User: Two sequences to work from. The target, a thioredoxin domain-containing protein from Propionibacteriales: MTRLVAGLAAAALLLSACSTAEDEGAGGTAGFVGGDGSVTIIAPEERSEAPALEGETLDGETLSTADFAGQPLIINVWGSWCAPCRAEAPELVKSSEELEGTANFLGINTRDTVAAALAFERSFGIGYPSLHDPDGVLLLEFAQLPPKAIPSTVVIDAEGRVAARVLGEVSASTLKGIVEDVNAS
The starting binder, a nanobody: QVQLVESGGGLVQAGGSLRLSCTASGRTSSLQGMAWFRQAPGKERDRVSAINLKTGRTWYHDSVKGRFTISRDNAKNTVYLQMNSLKPEDTAVYYCAASENAGRKYYESYKYWGQGTQVTVSS

The two are predicted to dock like this:
Amino acid sequence: MTRLVAGLAAAALLLSACSTAEDEGAGGTAGFVGGDGSVTIIAPEERSEAPALEGETLDGETLSTADFAGQPLIINVWGSWCAPCRAEAPELVKSSEELEGTANFLGINTRDTVAAALAFERSFGIGYPSLHDPDGVLLLEFAQLPPKAIPSTVVIDAEGRVAARVLGEVSASTLKGIVEDVNAS
Amino acid sequence: QVQLVESGGGLVQAGGSLRLSCTASGRTSSLQGMAWFRQAPGKERDRVSAINLKTGRTWYHDSVKGRFTISRDNAKNTVYLQMNSLKPEDTAVYYCAASENAGRKYYESYKYWGQGTQVTVSS
């Protein structure tokens, strides 16, 4: 009777220790949180020009990020080997369909084989292109991304400047909010 | 909305040529990409060629490179597929597709579709 009751009381005390702050901000701006995690929104006057990335897509097409100018561009860094990237993929597909005509999507497929990446795309129904970055060299051009930031998402505004960054998984609702903010500025 | 109407299909002997046309109407200024797909009996609908309407950049499936050419006439809101050196393996229903985003590659990701035009290449 006595030892089983003491065990339940200890479990209750562990639940009360969950009163710590939800998020720890990084990057020096107020985070925008859509319930999926931390978002860094960069004020228009603090935005810097994004690098122009050029490379081959998984289908062998030559593409540049400059080809998407005039609308917000959502860049998602992913790999087929990445479990959180698999969890995120349905949200990215949903977002890319909801934002058609409003924002463009481009993946950077890092440290992955073309065959595995294409199988991943087919499995989730990813319809937007990805640049193939097997050696991780395209990622080095982004000063705003820490090493090993997978998955991560960068939002480029219509003027070609880095406007937002999401480290970790992103939801369709968070991307919608970011794009609306970026298009309104 | 956007409507797509294909034309130019038909019967041709192997080694022959056909030119497919796809005319877009409606809210065409919103389009960023157009593509040709084909579907042979018992096969999935596969992308044959594509064109970025902003940059003019083109893409071709390896099976048609050097034989097929995609082009656009801006004044007519029309995209063409010139198909040369046709083979019996090119026999399929050819579909025009369009998207309001650049770089779409799978048929599930295209929003607008024509009804298709039959191409039959006899040996």
């Amino acid at each position: 009777m006595t030892r089983l009751v003491a065990g339940l009381a200890a479990a209750a005390l562990l639940l009360s220790a969950c009163s710590t702050a939800e998020d720890e901000g990084a990057g020096g701006t107020a985070g925008f949180v859509g319930g999926d995690g931390s978002v860094t929104i960069i004020a228009p006057e603090e935005r810097s020009e994004a690098p122009a990335l050029e490379g081959e897509t998984l289908d062998g097409e030559t593409l540049s990020t400059a080809d998407f100018a005039g609308q917000p561009l959502i860049i998602n860094v992913w790999g087929s080997w990445c479990a959180p990237c698999r969890a995120e993929a349905p949200e990215l597909v949903k977002s890319s369909e909801e934002l058609e005509g409003t924002a463009n999507f481009l993946g950077i497929n890092t440290r992955d084989t073309v065959a595995a990446a294409l199988a991943f795309e087919r499995s989730f129904g990813i319809g937007y292109p990805s640049l193939h970055d097997p050696d991780g060299v395209l990622l080095l051009e982004f000063a705003q991304l820490p090493p090993k930031a997978i998955p991560s998402t960068v939002v480029i505004d219509a003027e070609g400047r880095v406007a937002a960054r999401v480290l970790g998984e992103v939801s369709a609702s968070t991307l919608k909010g970011i794009v609306e903010d970026v298009n309104a500025s | 909305q956007v409507q797509l109407v294909e034309s130019g299909g038909g019967l041709v002997q192997a080694g022959g040529s056909l030119r497919l046309s796809c005319t877009a109407s409606g809210r065409t200024s919103s389009l960023q990409g157009m593509a040709w797909f084909r579907q042979a009996p018992g096969k999935e609908r596969d992308r044959v060629s594509a064109i970025n309407l902003k940059t003019g950049r083109t893409w071709y499936h390896d099976s048609v490179k050097g034989r097929f050419t995609i082009s656009r006439d801006n004044a007519k809101n029309t995209v063409y597929l010139q198909m040369n050196s046709l083979k019996p393996e090119d026999t399929a229903v050819y579909y025009c597709a369009a998207s309001e985003n650049a770089g779409r590659k799978y048929y599930e990701s295209y929003k607008y579709w024509g009804q298709g035009t039959q191409v039959t290449v006899s040996s």
Where on the target is the site, and what are the verdicts based on?

Model: The site joins a strand stretch (G60 to L63, plus N104), a helical patch (A66, D67, F68, with E121 and R122) and loops around E100 to A103 and I126 to P129. It is rich in acids: D59, E61, D67, E100 and E121. Numbering runs sequentially along each chain. Poses and verdicts alike are computed, by comparing how a structure-prediction model scores each interface; nothing here is measured.

User: First candidate: K54R in CDR2 with R104S in CDR3. Is it an upgrade?

Model: No, a predicted downgrade, so the start remains the running best. The model can't place either binder reliably, so contacts don't explain the result. In chemical terms, K54R keeps a positive charge, while R104S gives one up.

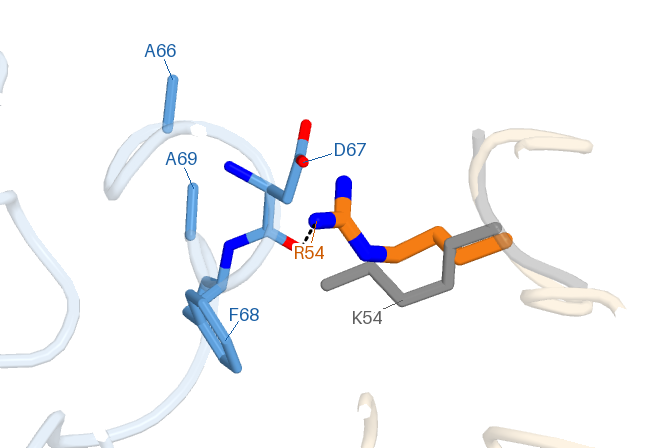
K54R on the binder near the target's A66, D67, F68 and A69, with the old side chain in gray, the new one in orange and the target's residues in blue. Throughout, dashed lines are the polar contacts of just the one model drawn; the description keeps to bonds found in a majority of the models.

User: Should A102S/G103S/R104Q, all in CDR3, go into the affinity-maturation round?

Model: No; the edits are predicted to undermine binding, and the running best stays. Again neither docking is trustworthy enough to say why. The set makes 102 more polar, adds a side chain at 103 and removes the charge at 104.

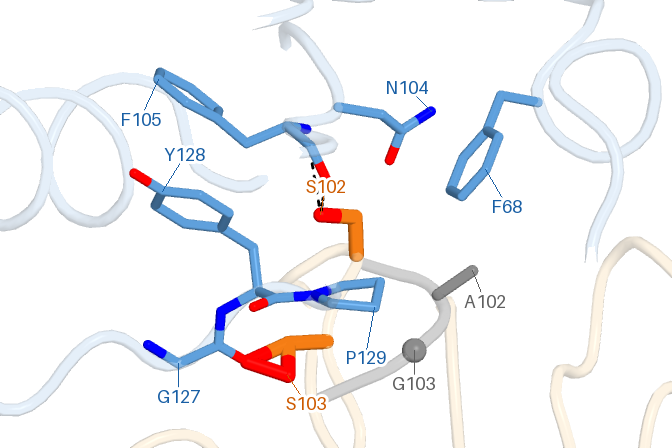
A102S and G103S on the binder, with the target's F68, N104, F105, G127, Y128 and P129.

User: Does R57K/S99K/G103S/S109E reduce binding to the target? That is one CDR2 edit and three in CDR3.

Model: Yes, it is predicted to reduce it, and the running best is unchanged. R57K preserves charge, S99K adds a positive one and S109E a negative one, but with no dependable pose on either side, the cause can't be assigned.

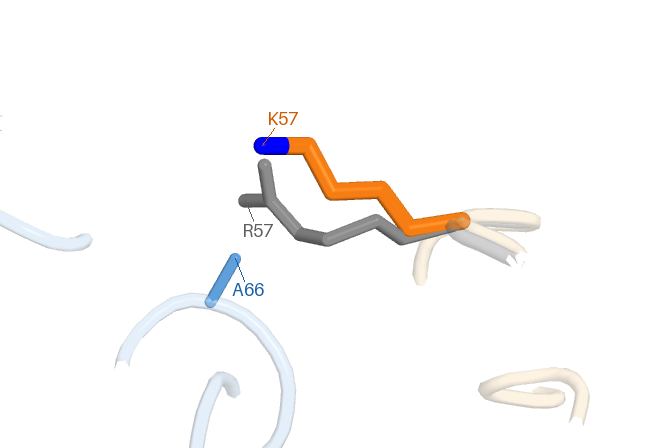
R57K on the binder beside the target's A66, with the old binder laid onto the new pose.

User: Would the S99R/E100K variant bind the target weaker than the running best, or stronger?

Model: Weaker, most likely, by prediction; it is not carried forward. Both edits make CDR3 more positive, which might seem to suit an acidic site. The model still finds no reliable docking, so added charge alone is evidently no guarantee.

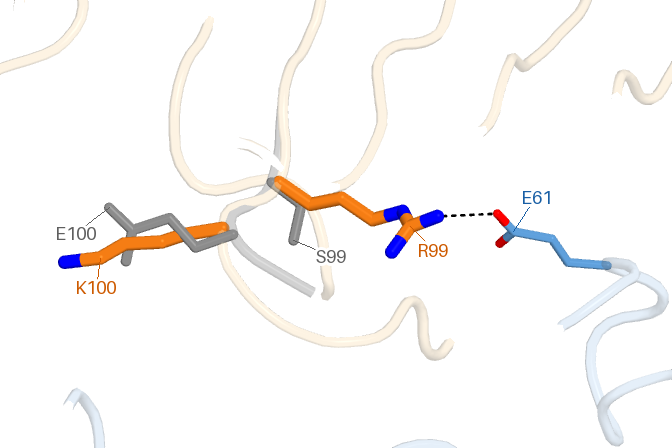
S99R and E100K on the binder near the target's E61, with the old binder laid onto the new pose.

User: Is R57S/S99G/N101K an upgrade?

Model: No, a downgrade in the predictions, and the start is still the running best. R57S trades a long charged side chain for a small polar one, S99G removes a side chain, and N101K brings in a charge. The poses are too uncertain to show which matters.

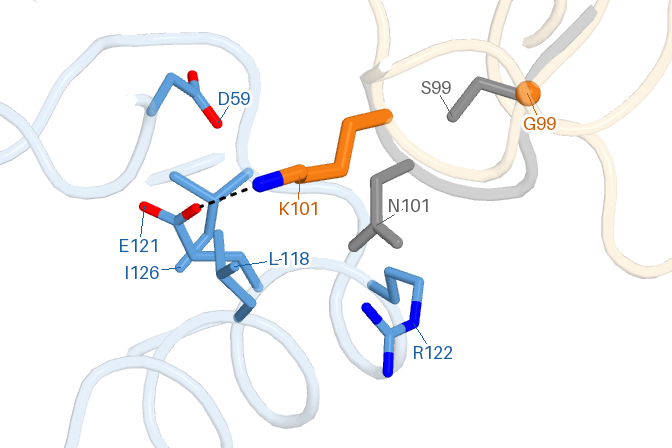
S99G and N101K on the binder, with the target's D59, L118, E121, R122 and I126, and the old binder laid onto the new pose.

User: Should A102G/Y106N go into the maturation round?

Model: No; binding is expected to suffer, and the running best stays. Both edits strip nonpolar surface from CDR3, and Y106N also removes an aromatic ring. That may matter, but no settled contacts confirm it.

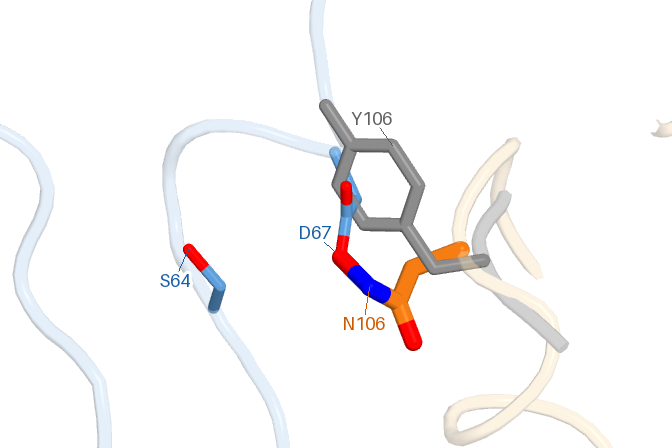
Y106N on the binder near the target's S64 and D67, with the old binder laid onto the new pose.

User: Next is G33D in CDR1 with A102V and S109N in CDR3. Does this reduce binding?

Model: No, it is predicted to increase it, by a large margin, and it becomes the running best. The docking now settles. V102 rests against the target's F68 and N104, and its backbone hydrogen-bonds to N104; N109 sits against G127. D33 has no lasting contact. Valine's larger nonpolar side chain plausibly suits F68, though the three edits aren't separated.

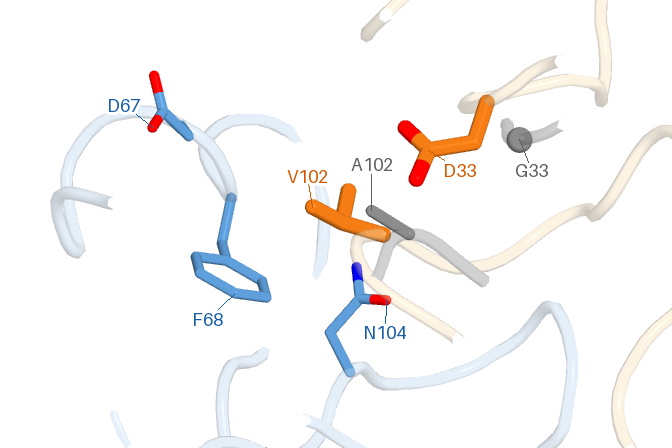
G33D and A102V on the binder, with the target's D67, F68 and N104.

User: Would N101W/K111S bind weaker than this running best, or stronger?

Model: Much weaker, the model predicts, so it is dropped. Before the edit, N101's side chain hydrogen-bonds to the backbone of the target's G101 and A103 and to N104, and lies against E100. K111 only grazes E100. With both edits the docking is lost. Bulky tryptophan probably can't replace a small polar side chain there, but K111S may contribute.

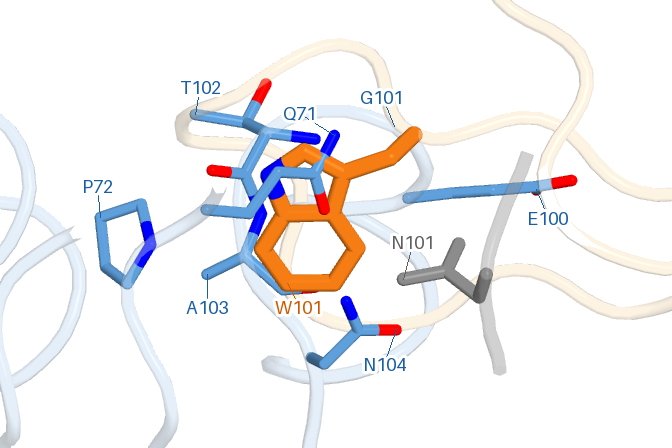
N101W on the binder laid onto the earlier pose, with the target's Q71, P72, E100, G101, T102, A103 and N104.

User: Is T58N/E100L an upgrade?

Model: Yes, a predicted upgrade, and the new running best. The binder's E100 only skims the target's Q71, E100 and G101; L100 nestles against E100 and G101. Removing one acid from beside another is a likely benefit. Position 58 has no steady contact before or after, while the unedited T55 gains a hydrogen bond to D67.

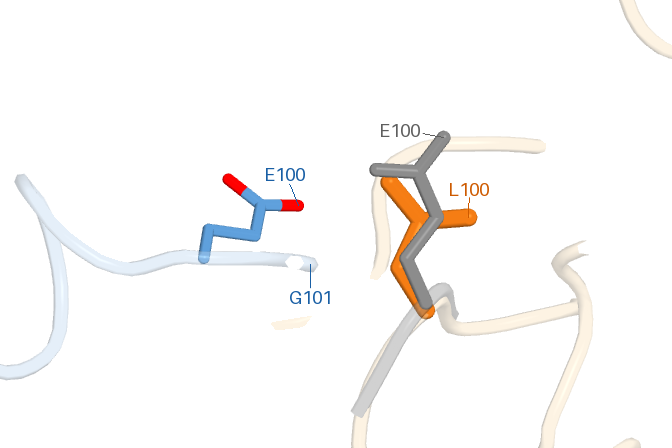
E100L on the binder, with the target's E100 and G101.

User: Should Q32W/Y106L/K111D go into the maturation round?

Model: No; it is predicted to undermine binding badly, and the running best stays. Q32 had a hydrogen bond to the target's Q71, Y106 lay against G127, and K111 brushed E100. The variant has no dependable docking. K111D puts an acid near the target's E100, a plausible source of repulsion, but the edits can't be told apart.

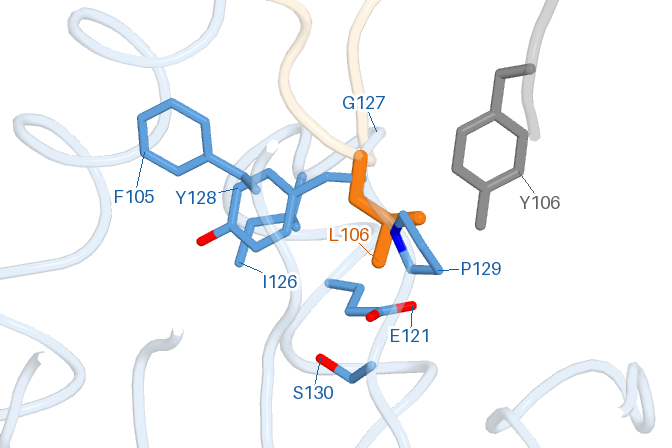
Y106L on the binder laid onto the earlier pose, with the target's F105, E121, I126, G127, Y128, P129 and S130.

User: Does Q32T/T55H/V102W/G103I reduce binding?

Model: Yes, sharply, according to the model; the running best holds. The pose shifts. W102 reaches the target's L63 and F68 and keeps the backbone bond to N104, H55 leans on D67 instead of hydrogen-bonding to it, and I103 still only skims the G127 loop. R104 gains salt bridges to D59 and E121, but Q32, N52 and R57 lose contacts. The larger side chains at 102 and 103 may force the shift, and the new salt bridges don't rescue the prediction.

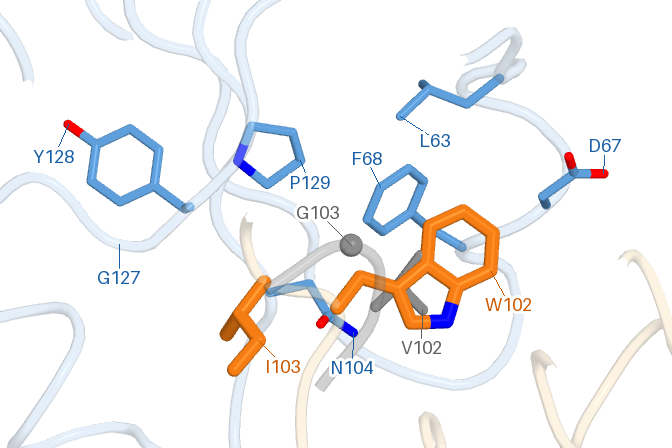
V102W and G103I on the binder, with the target's L63, D67, F68, N104, G127, Y128 and P129.

User: Would K54Q/R57T/R104Q/K111R bind weaker than the running best, or stronger?

Model: Stronger, most likely, by prediction, and it takes over as the running best. Much is given up: K54's bond to the backbone of A69, R57's salt bridges to E54 and D67, and R104's packing on Y128. T57 keeps a hydrogen bond to D67, and Q104 merely grazes the G127 loop. The clearest gain is R111's salt bridge to the target's E100, opposite charges meeting. Whether that alone outweighs the losses, the contacts can't say.

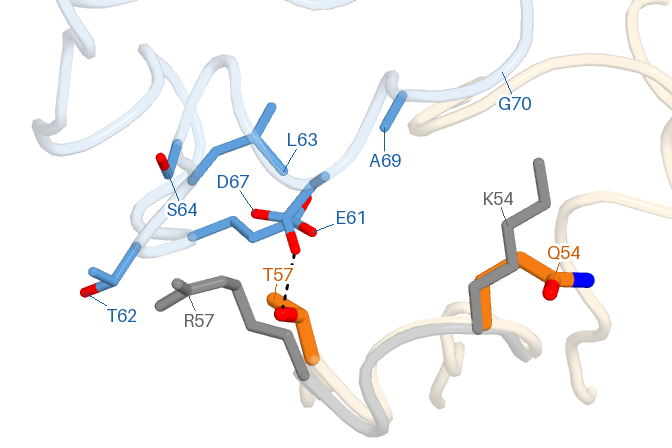
K54Q and R57T on the binder, with the target's E61, T62, L63, S64, D67, A69 and G70.

User: Is T57N/R111H an upgrade?

Model: No, a large predicted downgrade, so T57 and R111 stay. N57 keeps the hydrogen bond to the target's D67 but not the packing. H111 touches and hydrogen-bonds to E100 without the salt bridge; histidine is a weaker positive partner than arginine, which may count. T55's bond to D67 and L100's packing on E100 also go.

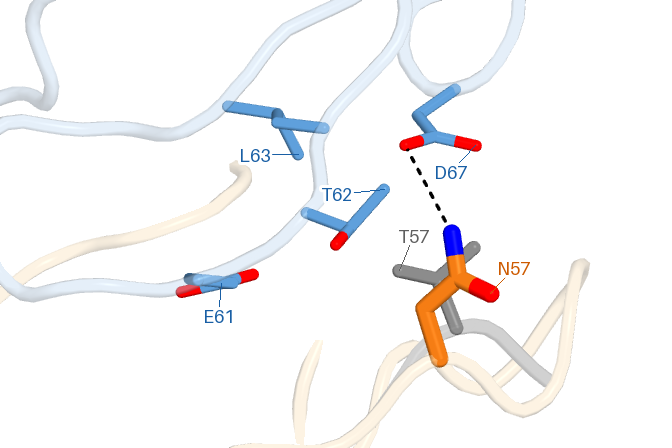
T57N on the binder, with the target's E61, T62, L63 and D67.

User: Should L100N/V102K/K105V/Y106A, all in CDR3, go into the maturation round?

Model: No; predicted binding collapses, and the running best stays. These positions carry much of the interface: L100 on the target's E100 and G101, V102 on F68 and N104, K105 in a salt bridge with E121 and a backbone bond to G127, Y106 against R122 and G127. Nonpolar contacts and a charge are removed together and the docking goes, so no single edit can be blamed.

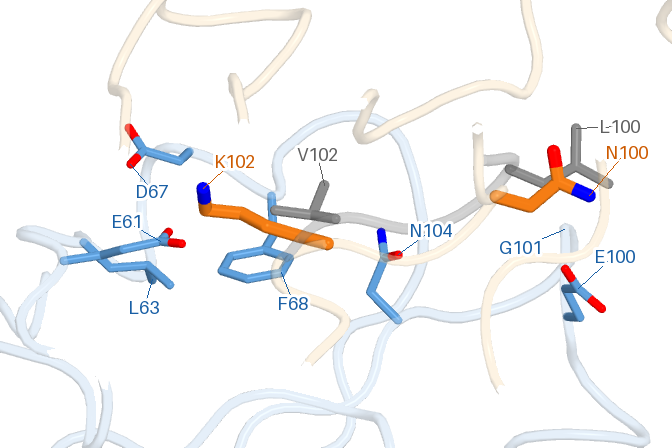
L100N and V102K on the binder, with the target's E61, L63, D67, F68, E100, G101 and N104.

User: Does N52F/G103D/K105P reduce binding?

Model: Yes, by a wide margin in the predictions, and the running best is kept. N52's side chain had hydrogen-bonded to the backbone of the target's D67, G103 skimmed G127 and P129, and K105 held E121 and G127. The model no longer finds a firm docking. Losing lysine's charge opposite E121 is one likely factor among three edits.

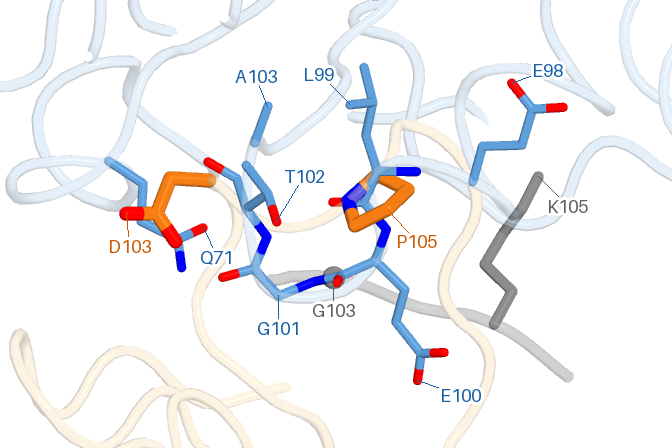
G103D and K105P on the binder laid onto the earlier pose, with the target's Q71, E98, L99, E100, G101, T102 and A103.

User: Would Q104M/Y107E bind weaker, or stronger?

Model: Stronger, most likely, by the model's estimate, and it becomes the running best. Q104 only brushed the target's G127, Y128 and P129; M104 lies firmly against G127 and Y128, and the neighboring Y106 now also meets I126. Methionine's nonpolar side chain probably suits this loop better than glutamine. Position 107 has no steady contact either way.

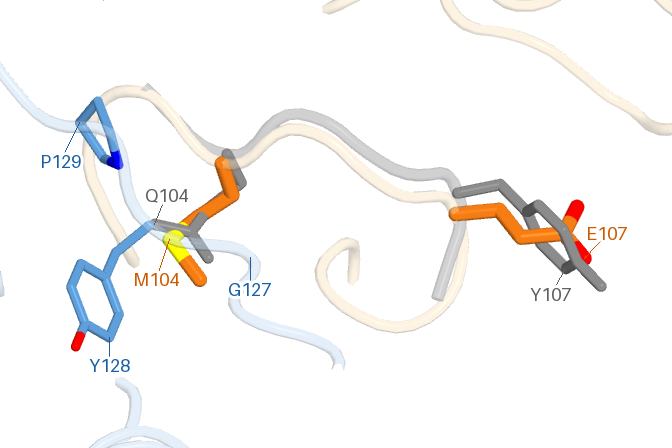
Q104M and Y107E on the binder, with the target's G127, Y128 and P129.

User: Is L100N/V102K an upgrade, with K105 and Y106 left alone this time?

Model: No, a severe predicted downgrade; the running best stands. The docking survives, yet N100 only skims the target's E100 and G101. K102 still touches F68 and N104, adds D67 and keeps the backbone bond. T55 and T57 lose their bonds to D67, while Q32 and N101 gain contacts. Swapping nonpolar side chains for polar ones is the likely problem, and this pair is enough to do the damage.

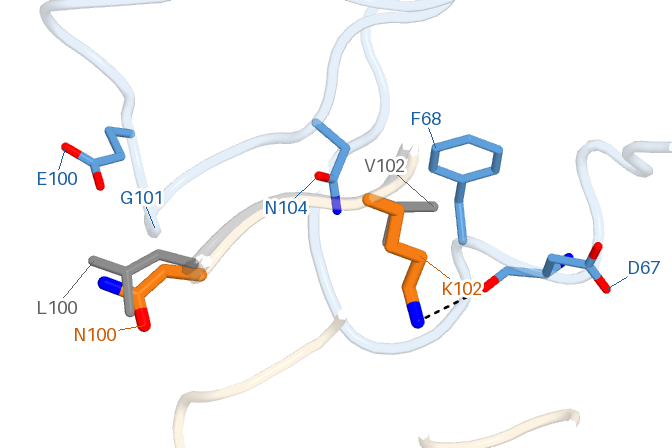
L100N and V102K on the binder, with the target's D67, F68, E100, G101 and N104.

User: Should T57R/M104P go into the maturation round?

Model: No; it is predicted to weaken binding greatly, so it is not carried forward. R57 forms a salt bridge with the target's D67 and reaches L63, but P104 just grazes G127, and Y106 loses I126. The lost nonpolar contact around 104 may outweigh the new salt bridge, though the edits weren't separated.

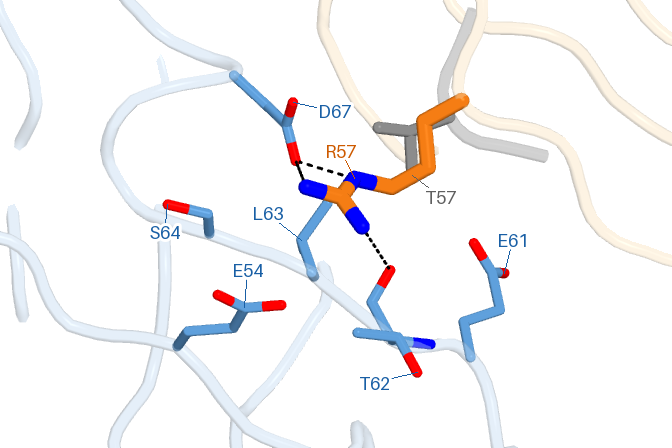
T57R on the binder, with the target's E54, E61, T62, L63, S64 and D67.

User: Which design is best overall, then?

Model: The one that took the lead with Q104M/Y107E. It is predicted to be far better than the start, with a confident modelled interface, and its sequence is: QVQLVESGGGLVQAGGSLRLSCTASGRTSSLQDMAWFRQAPGKERDRVSAINLQTGTNWYHDSVKGRFTISRDNAKNTVYLQMNSLKPEDTAVYYCAASLNVGMKYEENYRYWGQGTQVTVSS

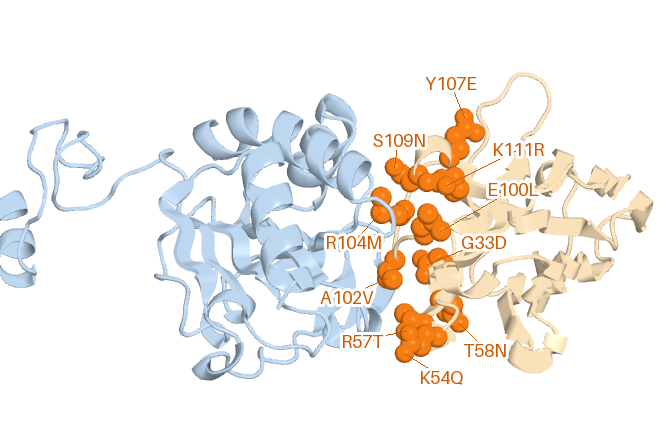
The whole final complex, with the target in pale blue, the binder in pale orange and the side chains that differ from the start as orange spheres.

User: What does this target want from a binder?

Model: The predictions favor a CDR3 that mixes nonpolar, polar and positive side chains. L100 suits the target's E100 and G101, V102 suits F68 and N104, and M104 suits G127 and Y128. At 102, smaller, bulkier and charged replacements all sat in losing sets. N101 should stay a small polar residue, bonding around G101 to N104. K105 and R111 answer the acids E121 and E100, and Y106 covers I126 and G127; every replacement tried at 106 came in a losing set.

In CDR2, N52, T55 and T57 gather around D67, while W59, never varied, meets D59 and E61. Threonine at 57 looks better than lysine, serine, asparagine or arginine, though always alongside other edits.

Best avoided, on these predictions, are acids facing the target's acids, polar swaps at 100 and 102, and side chains added at G103. Nor should a new salt bridge be trusted by itself: twice one appeared in a variant predicted to be far worse. Since every candidate combined edits, these are leanings for each position, not proofs.